Side-chain variation in a minibinder against a Pcc1-like subunit

The starting design is a 77-residue minibinder that lays its first strand alongside a strand of its target, the KEOPS complex Pcc1-like subunit from Euryarchaeota, and rests two helices against the neighbouring surface. Every structure and binding outcome here comes from computation, not experiment.

Target sequence: MIRIEGAIETPHGHPECVAAALEPDNLTLIRTTATEGGVRAEIEGTRLRSITASVDDYLMNLAIAEDVCTAASERRESERGSSGVESGSNG

Starting design: QLYYYKWLFSITLRITVDKKEAEKAYKIIEKDLKEFASYAEGYHVYIKMKPIGDGVQIDALLYKEEFLEEYLDFINN

Here is the predicted structure of the unmutated complex.
Amino acid sequence: MIRIEGAIETPHGHPECVAAALEPDNLTLIRTTATEGGVRAEIEGTRLRSITASVDDYLMNLAIAEDVCTAASERRESERGSSGVESGSNG
Amino acid sequence: QLYYYKWLFSITLRITVDKKEAEKAYKIIEKDLKEFASYAEGYHVYIKMKPIGDGVQIDALLYKEEFLEEYLDFINN
Repeated sequence: MIRIEGAIETPHGHPECVAAALEPDNLTLIRTTATEGGVRAEIEGTRLRSITASVDDYLMNLAIAEDVCTAASERRESERGSSGVESGSNG
Repeated sequence: QLYYYKWLFSITLRITVDKKEAEKAYKIIEKDLKEFASYAEGYHVYIKMKPIGDGVQIDALLYKEEFLEEYLDFINN
């Protein structure tokens, strides 16, 4: 009998964005949550082969989610940057 | 082109398996984690086994070197 519990942790500047982007694509064996500096994917299963395949799929989806959330972060920084980084010279 | 190092902070697996299946499970986990680690430099794989009940618990960790201190407790216990 095999019981598998696992977690994948990845660092992200916008963990809630990444976790939300992943939720529609997650397999039934993986649950994602935002953490203090990243995303934690919890994995459960009873067959090791299913878990490794799910990890591969998750990491591919994670790459897409990170790109999306990086773009969203850049948009947010642009809105904030007009107030801070430029020494307030523009605003 | 593969950007696993950007997204991959760690993989932690805790597997409970019958003793008869422990070596097979260990080898599969080791191969998979080492494959993930091979996409970038600075990743390390740590795997340990211990008896638990009638079976074996396998704790496996892949981590990026710069975050080693976050996993020292896992590695040491």

The binder's backbone, from Phe9 to Asp18, hydrogen bonds to target Glu9, Ala7, Glu5, Arg3 and Met1. From the binder's first helix, Tyr4 meets target Leu59 and Trp7 meets target Thr10, Leu62 and Ala63. From the second, Ile28 and Ile29 cover target Leu48, while Phe36 lies against target Val55, Asp56 and Leu59. Each candidate is made from, and compared with, the best design so far, called the baseline.

The first candidate changes isoleucine 15 to alanine, and predicted affinity does not move appreciably. On the binder's strand, Ile15 rests against target Ile4, whereas alanine only grazes Arg3 and Ile4. That hydrophobic contact seems dispensable here, and the baseline stands.

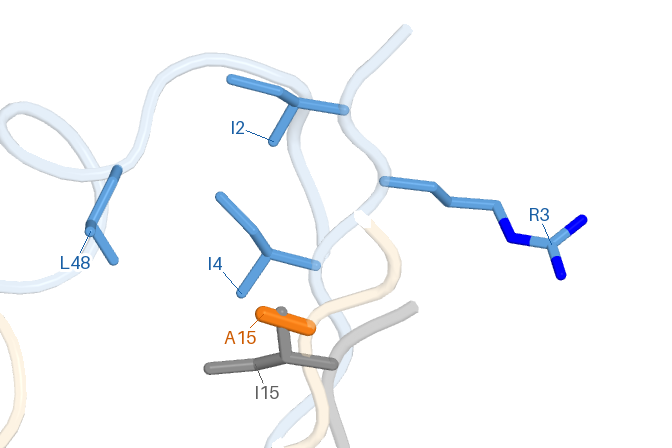
Isoleucine 15 to alanine near target Ile2, Arg3, Ile4 and Leu48, with the old side chain gray, the new one orange and target residues blue. These views use one predicted model apiece and draw its polar contacts as dashes; the text goes by what most predictions agree on, which may be fewer bonds.

With tryptophan 7 changed to valine, the binder is a weaker predicted hit than the baseline. The large ring reaches target Thr10, Leu62 and Ala63, but the valine variant cannot be placed reliably. Valine may be too short for this patch, and its branching suits a helix poorly.

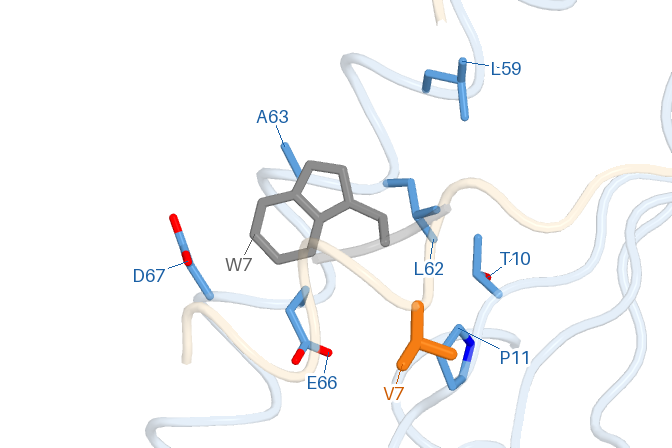
Tryptophan 7 to valine, overlaid on the earlier pose, near target Thr10, Leu62 and Ala63.

For phenylalanine 9 to tyrosine, computed binding shows no clear shift. Both rings lie against target Glu9 and Pro11, and the strand's backbone bond to Glu9 persists, although contact with Thr10 lapses. The added hydroxyl appears to offer little, and Phe9 stays.

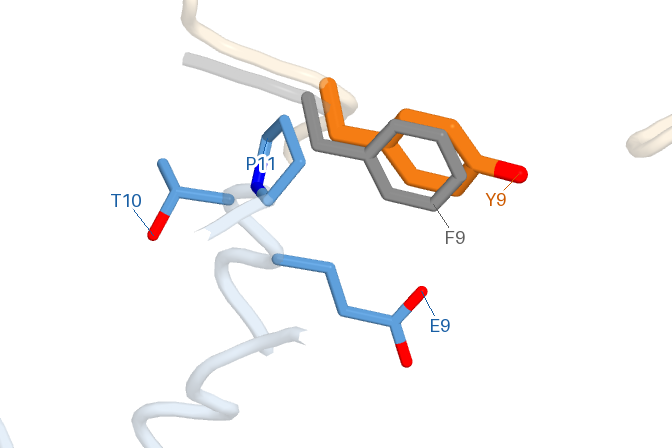
Phenylalanine 9 to tyrosine beside target Glu9, Thr10 and Pro11.

Changing valine 17 to isoleucine probably makes no difference to modelled binding. Either branched, nonpolar side chain sits against target Ile2 from the end of the binder's strand. Binder Ile15 now reaches Ile2 too, without evident benefit, so the mutation is not kept.

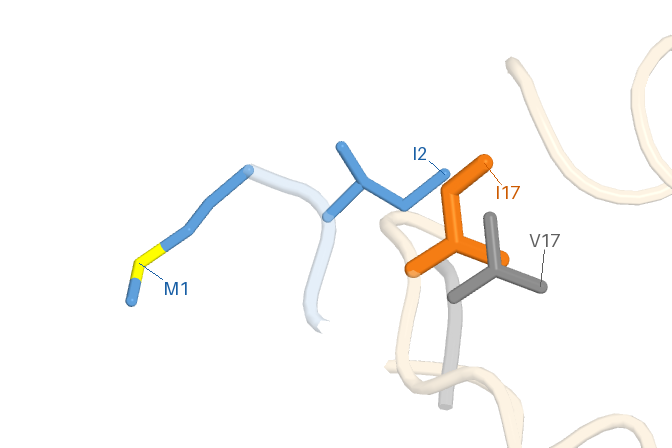
Valine 17 to isoleucine beside target Met1 and Ile2.

When arginine 14 changes to asparagine, predicted affinity moves downward. Arg14 bonds to target Glu5 through its backbone, and the variant has no dependable bound arrangement. Asparagine offers the same backbone groups but favors strands less, which may unsettle the pairing.

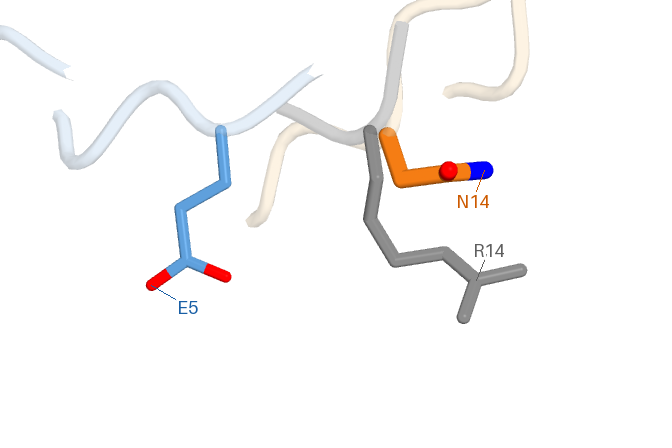
Arginine 14 to asparagine beside target Glu5.

The candidate changing lysine 6 to methionine is predicted to be a far weaker hit than the baseline. Lys6, in the binder's first helix, has no consistent contact with the target, yet the variant's placement becomes uncertain. The contacts do not explain this loss.

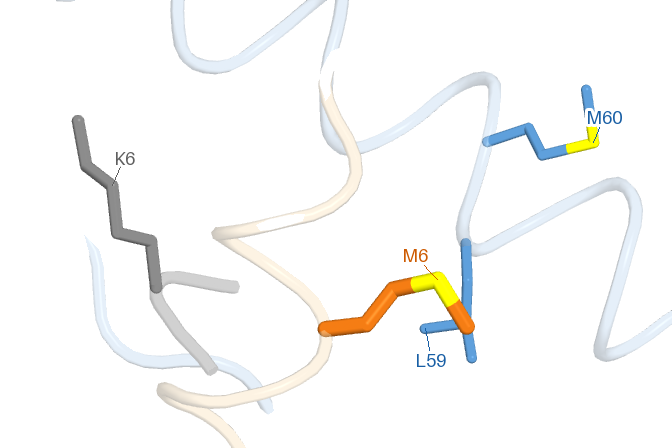
Lysine 6 to methionine, overlaid on the earlier pose, near target Leu59 and Met60.

For valine 17 to tyrosine together with glutamate 21 to phenylalanine, the direction of computed binding is downward. Val17 rests on target Ile2, while Glu21, in the binder's second helix, brushes target Met1 and Ile2. With both rings present, no trustworthy complex emerges. They may crowd this end of the interface, but neither can be blamed alone.

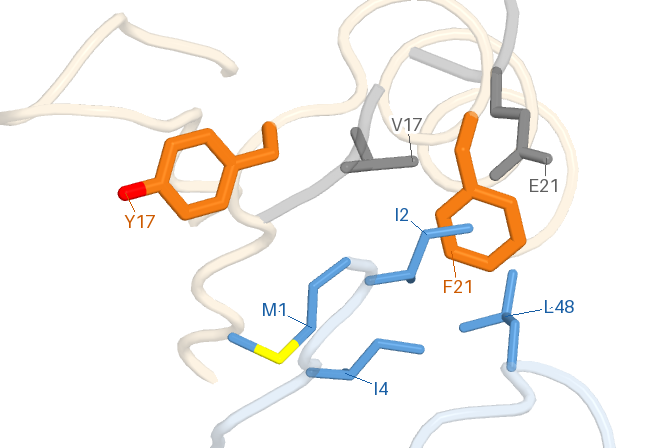
Valine 17 to tyrosine and glutamate 21 to phenylalanine near target Met1, Ile2, Ile4 and Leu48.

Changing valine 17 to lysine is expected to impair binding. Valine gives target Ile2 a compact hydrophobic partner, whereas the lysine variant finds no well-defined seat. A flexible, charged side chain is probably a poor match for that nonpolar neighbour.

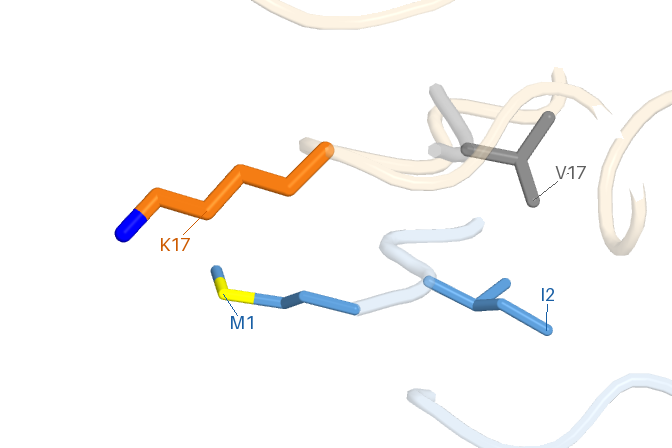
Valine 17 to lysine, overlaid on the earlier pose, beside target Met1 and Ile2.

Under the mutation of leucine 8 to tyrosine, predicted affinity falls. From the loop before the binder's strand, Leu8 skims target Ile8 through Pro11 and Leu59. Tyrosine leaves the binding geometry unresolved, perhaps because this junction has little room for a rigid ring.

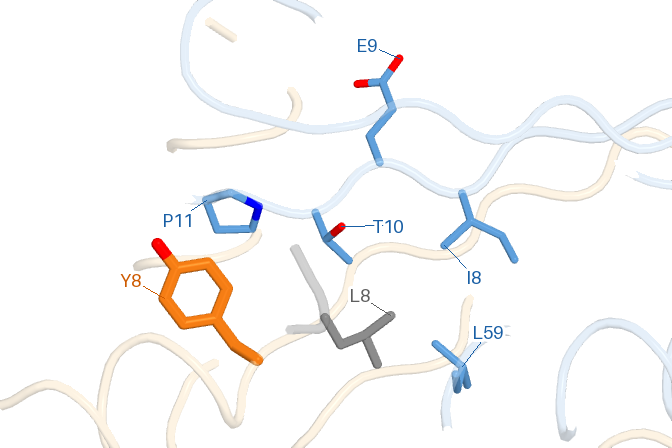
Leucine 8 to tyrosine among target Ile8, Glu9, Thr10, Pro11 and Leu59.

With phenylalanine 9 changed to lysine, the binder is a stronger predicted hit than the baseline. Lysine gives up the ring's contacts with target Thr10 and Pro11, but keeps the backbone bond and packing with Glu9 and adds a salt bridge to it. Elsewhere, binder Ile15 gains target Ile2 and binder Ile11 loses target Ile8. Charge pairing, which neither aromatic residue offers, plausibly explains the gain. This candidate becomes the baseline.

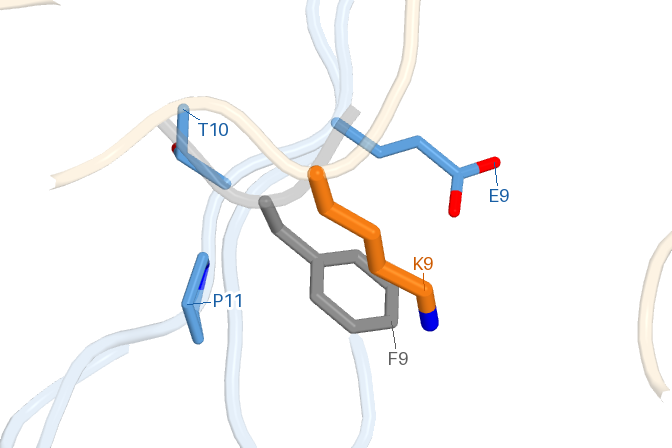
Phenylalanine 9 to lysine beside target Glu9, Thr10 and Pro11.

For threonine 16 to isoleucine, computed binding stays about level. The backbone bond to target Arg3 survives, as might be expected of two branched residues that suit strands, while binder Phe36 loses a contact with target Thr52. The baseline keeps threonine.

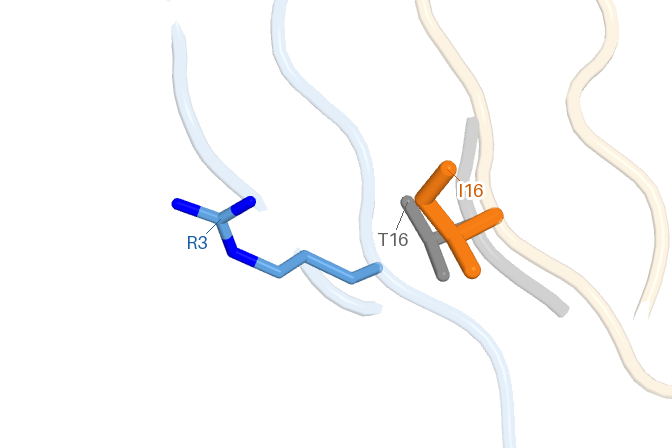
Threonine 16 to isoleucine beside target Arg3.

Changing isoleucine 11 to threonine is predicted to impair binding severely. In the current baseline, this strand residue leans on target Val55, and with threonine the binder's position is in doubt. A smaller, polar side chain probably serves this hydrophobic spot badly.

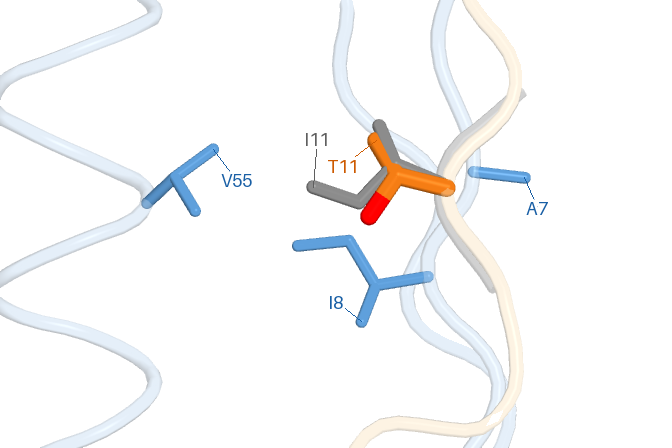
Isoleucine 11 to threonine near target Ala7, Ile8 and Val55.

Under the paired mutations tryptophan 7 to leucine and alanine 25 to tyrosine, modelled affinity moves upward. Trp7, by now against target His12, Leu62 and Glu66, gives way to a leucine on Ala63. In the binder's second helix, Ala25 hardly reaches target Leu48, whereas tyrosine settles against Ile2. Binder Leu8 also gains target Leu59. Better nonpolar packing at both ends of the interface may be responsible, though neither mutation is tested alone. Both enter the baseline.

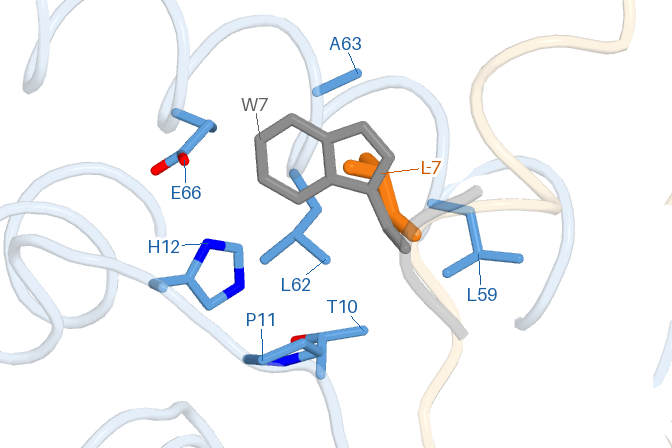
Tryptophan 7 to leucine near target His12, Leu59, Leu62, Ala63 and Glu66.

The candidate changing isoleucine 11 to methionine is predicted to be comparable to the baseline. Ile11 now only grazes target Ala7, Ile8 and Val55. The longer methionine engages Ile8 and Val55, but binder Leu8 loses target Leu59. These effects may cancel, and isoleucine stays.

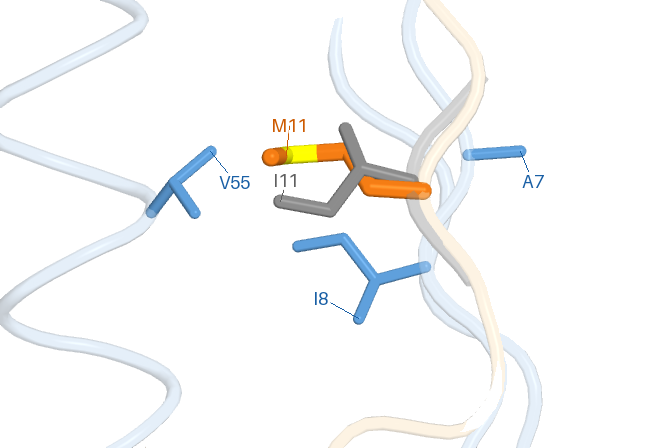
Isoleucine 11 to methionine near target Ala7, Ile8 and Val55.

For serine 10 to leucine, the direction of computed binding is steeply downward. The strand keeps its backbone bond to target Glu9, leucine adds packing on that residue, and binder Ile11 gains target Ile8. These contacts do not account for the drop, although a greasy side chain beside a carboxylate may be unfavorable.

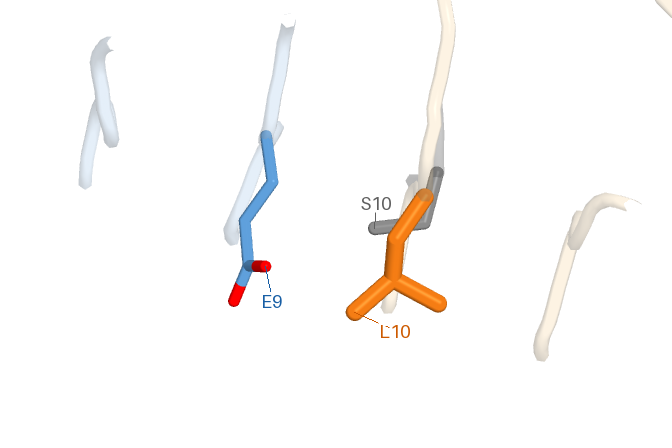
Serine 10 to leucine beside target Glu9.

Changing isoleucine 28 to glutamate is expected to improve binding. Isoleucine covers target Leu48 from the binder's second helix, while glutamate scarcely meets it, so the contacts leave the gain unexplained. A partly exposed helical site might simply prefer a polar residue. Glu28 joins the baseline.

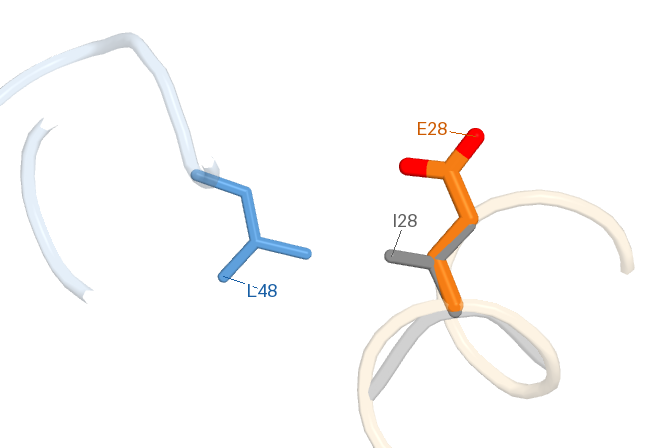
Isoleucine 28 to glutamate beside target Leu48.

When isoleucine 15 changes to alanine in this baseline, predicted affinity rises. Isoleucine contacts target Ile2 and Ile4, and alanine retains only Ile2, while binder Asp18 and Glu21 gain hydrogen bonds to the backbone of target Met1. The smaller residue may let this end of the binder settle closer. The same mutation is neutral in the starting design, so its value apparently depends on the intervening changes. It is kept.

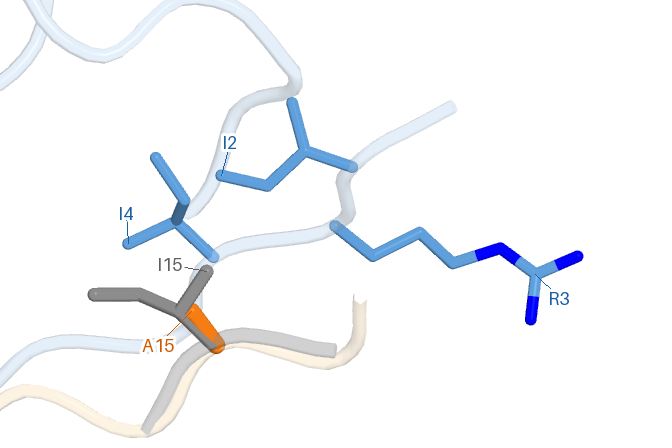
Isoleucine 15 to alanine beside target Ile2, Arg3 and Ile4.

This last candidate is the best overall, carrying Leu7, Lys9, Ala15, Tyr25 and Glu28. It is predicted to bind far better than the start, and its interface is modelled with confidence.

Final design: QLYYYKLLKSITLRATVDKKEAEKYYKEIEKDLKEFASYAEGYHVYIKMKPIGDGVQIDALLYKEEFLEEYLDFINN

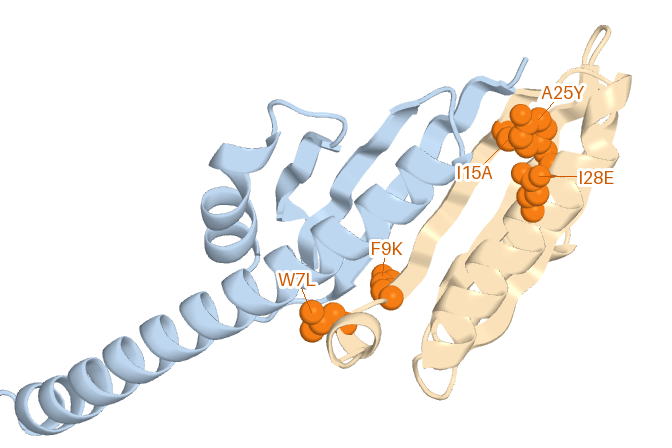
The whole final complex, with the target pale blue, the binder pale orange and side chains that differ from the start as orange spheres.

Against this target, the predictions favor a binder strand paired with target Met1 through Glu9 and flanked by mostly nonpolar packing. In the final model, binder Tyr3 and Leu7 cover target Ala63, Tyr4 and Tyr5 hydrogen bond to target Asp56, and those two tyrosines join Leu8 on target Leu59. Binder Ile29, Asp32 and Phe36 line the target helix at Leu48, Thr52 and Val55. Of these binder positions, only 7 and 8 are varied.

Along the binder's strand, the predictions favor a positive charge at 9 facing target Glu9, serine at 10, a hydrophobic isoleucine or methionine at 11, arginine at 14 and valine or isoleucine at 17. They also favor leucine at 7 together with tyrosine at 25, glutamate at 28 and, with those in place, a small residue at 15. They disfavor valine at 7, tyrosine at 8, leucine at 10, threonine at 11, asparagine at 14, lysine at 17 and paired aromatic rings at 17 and 21. Methionine in place of binder Lys6 is strongly disfavored too, even though that lysine has no steady partner on the target.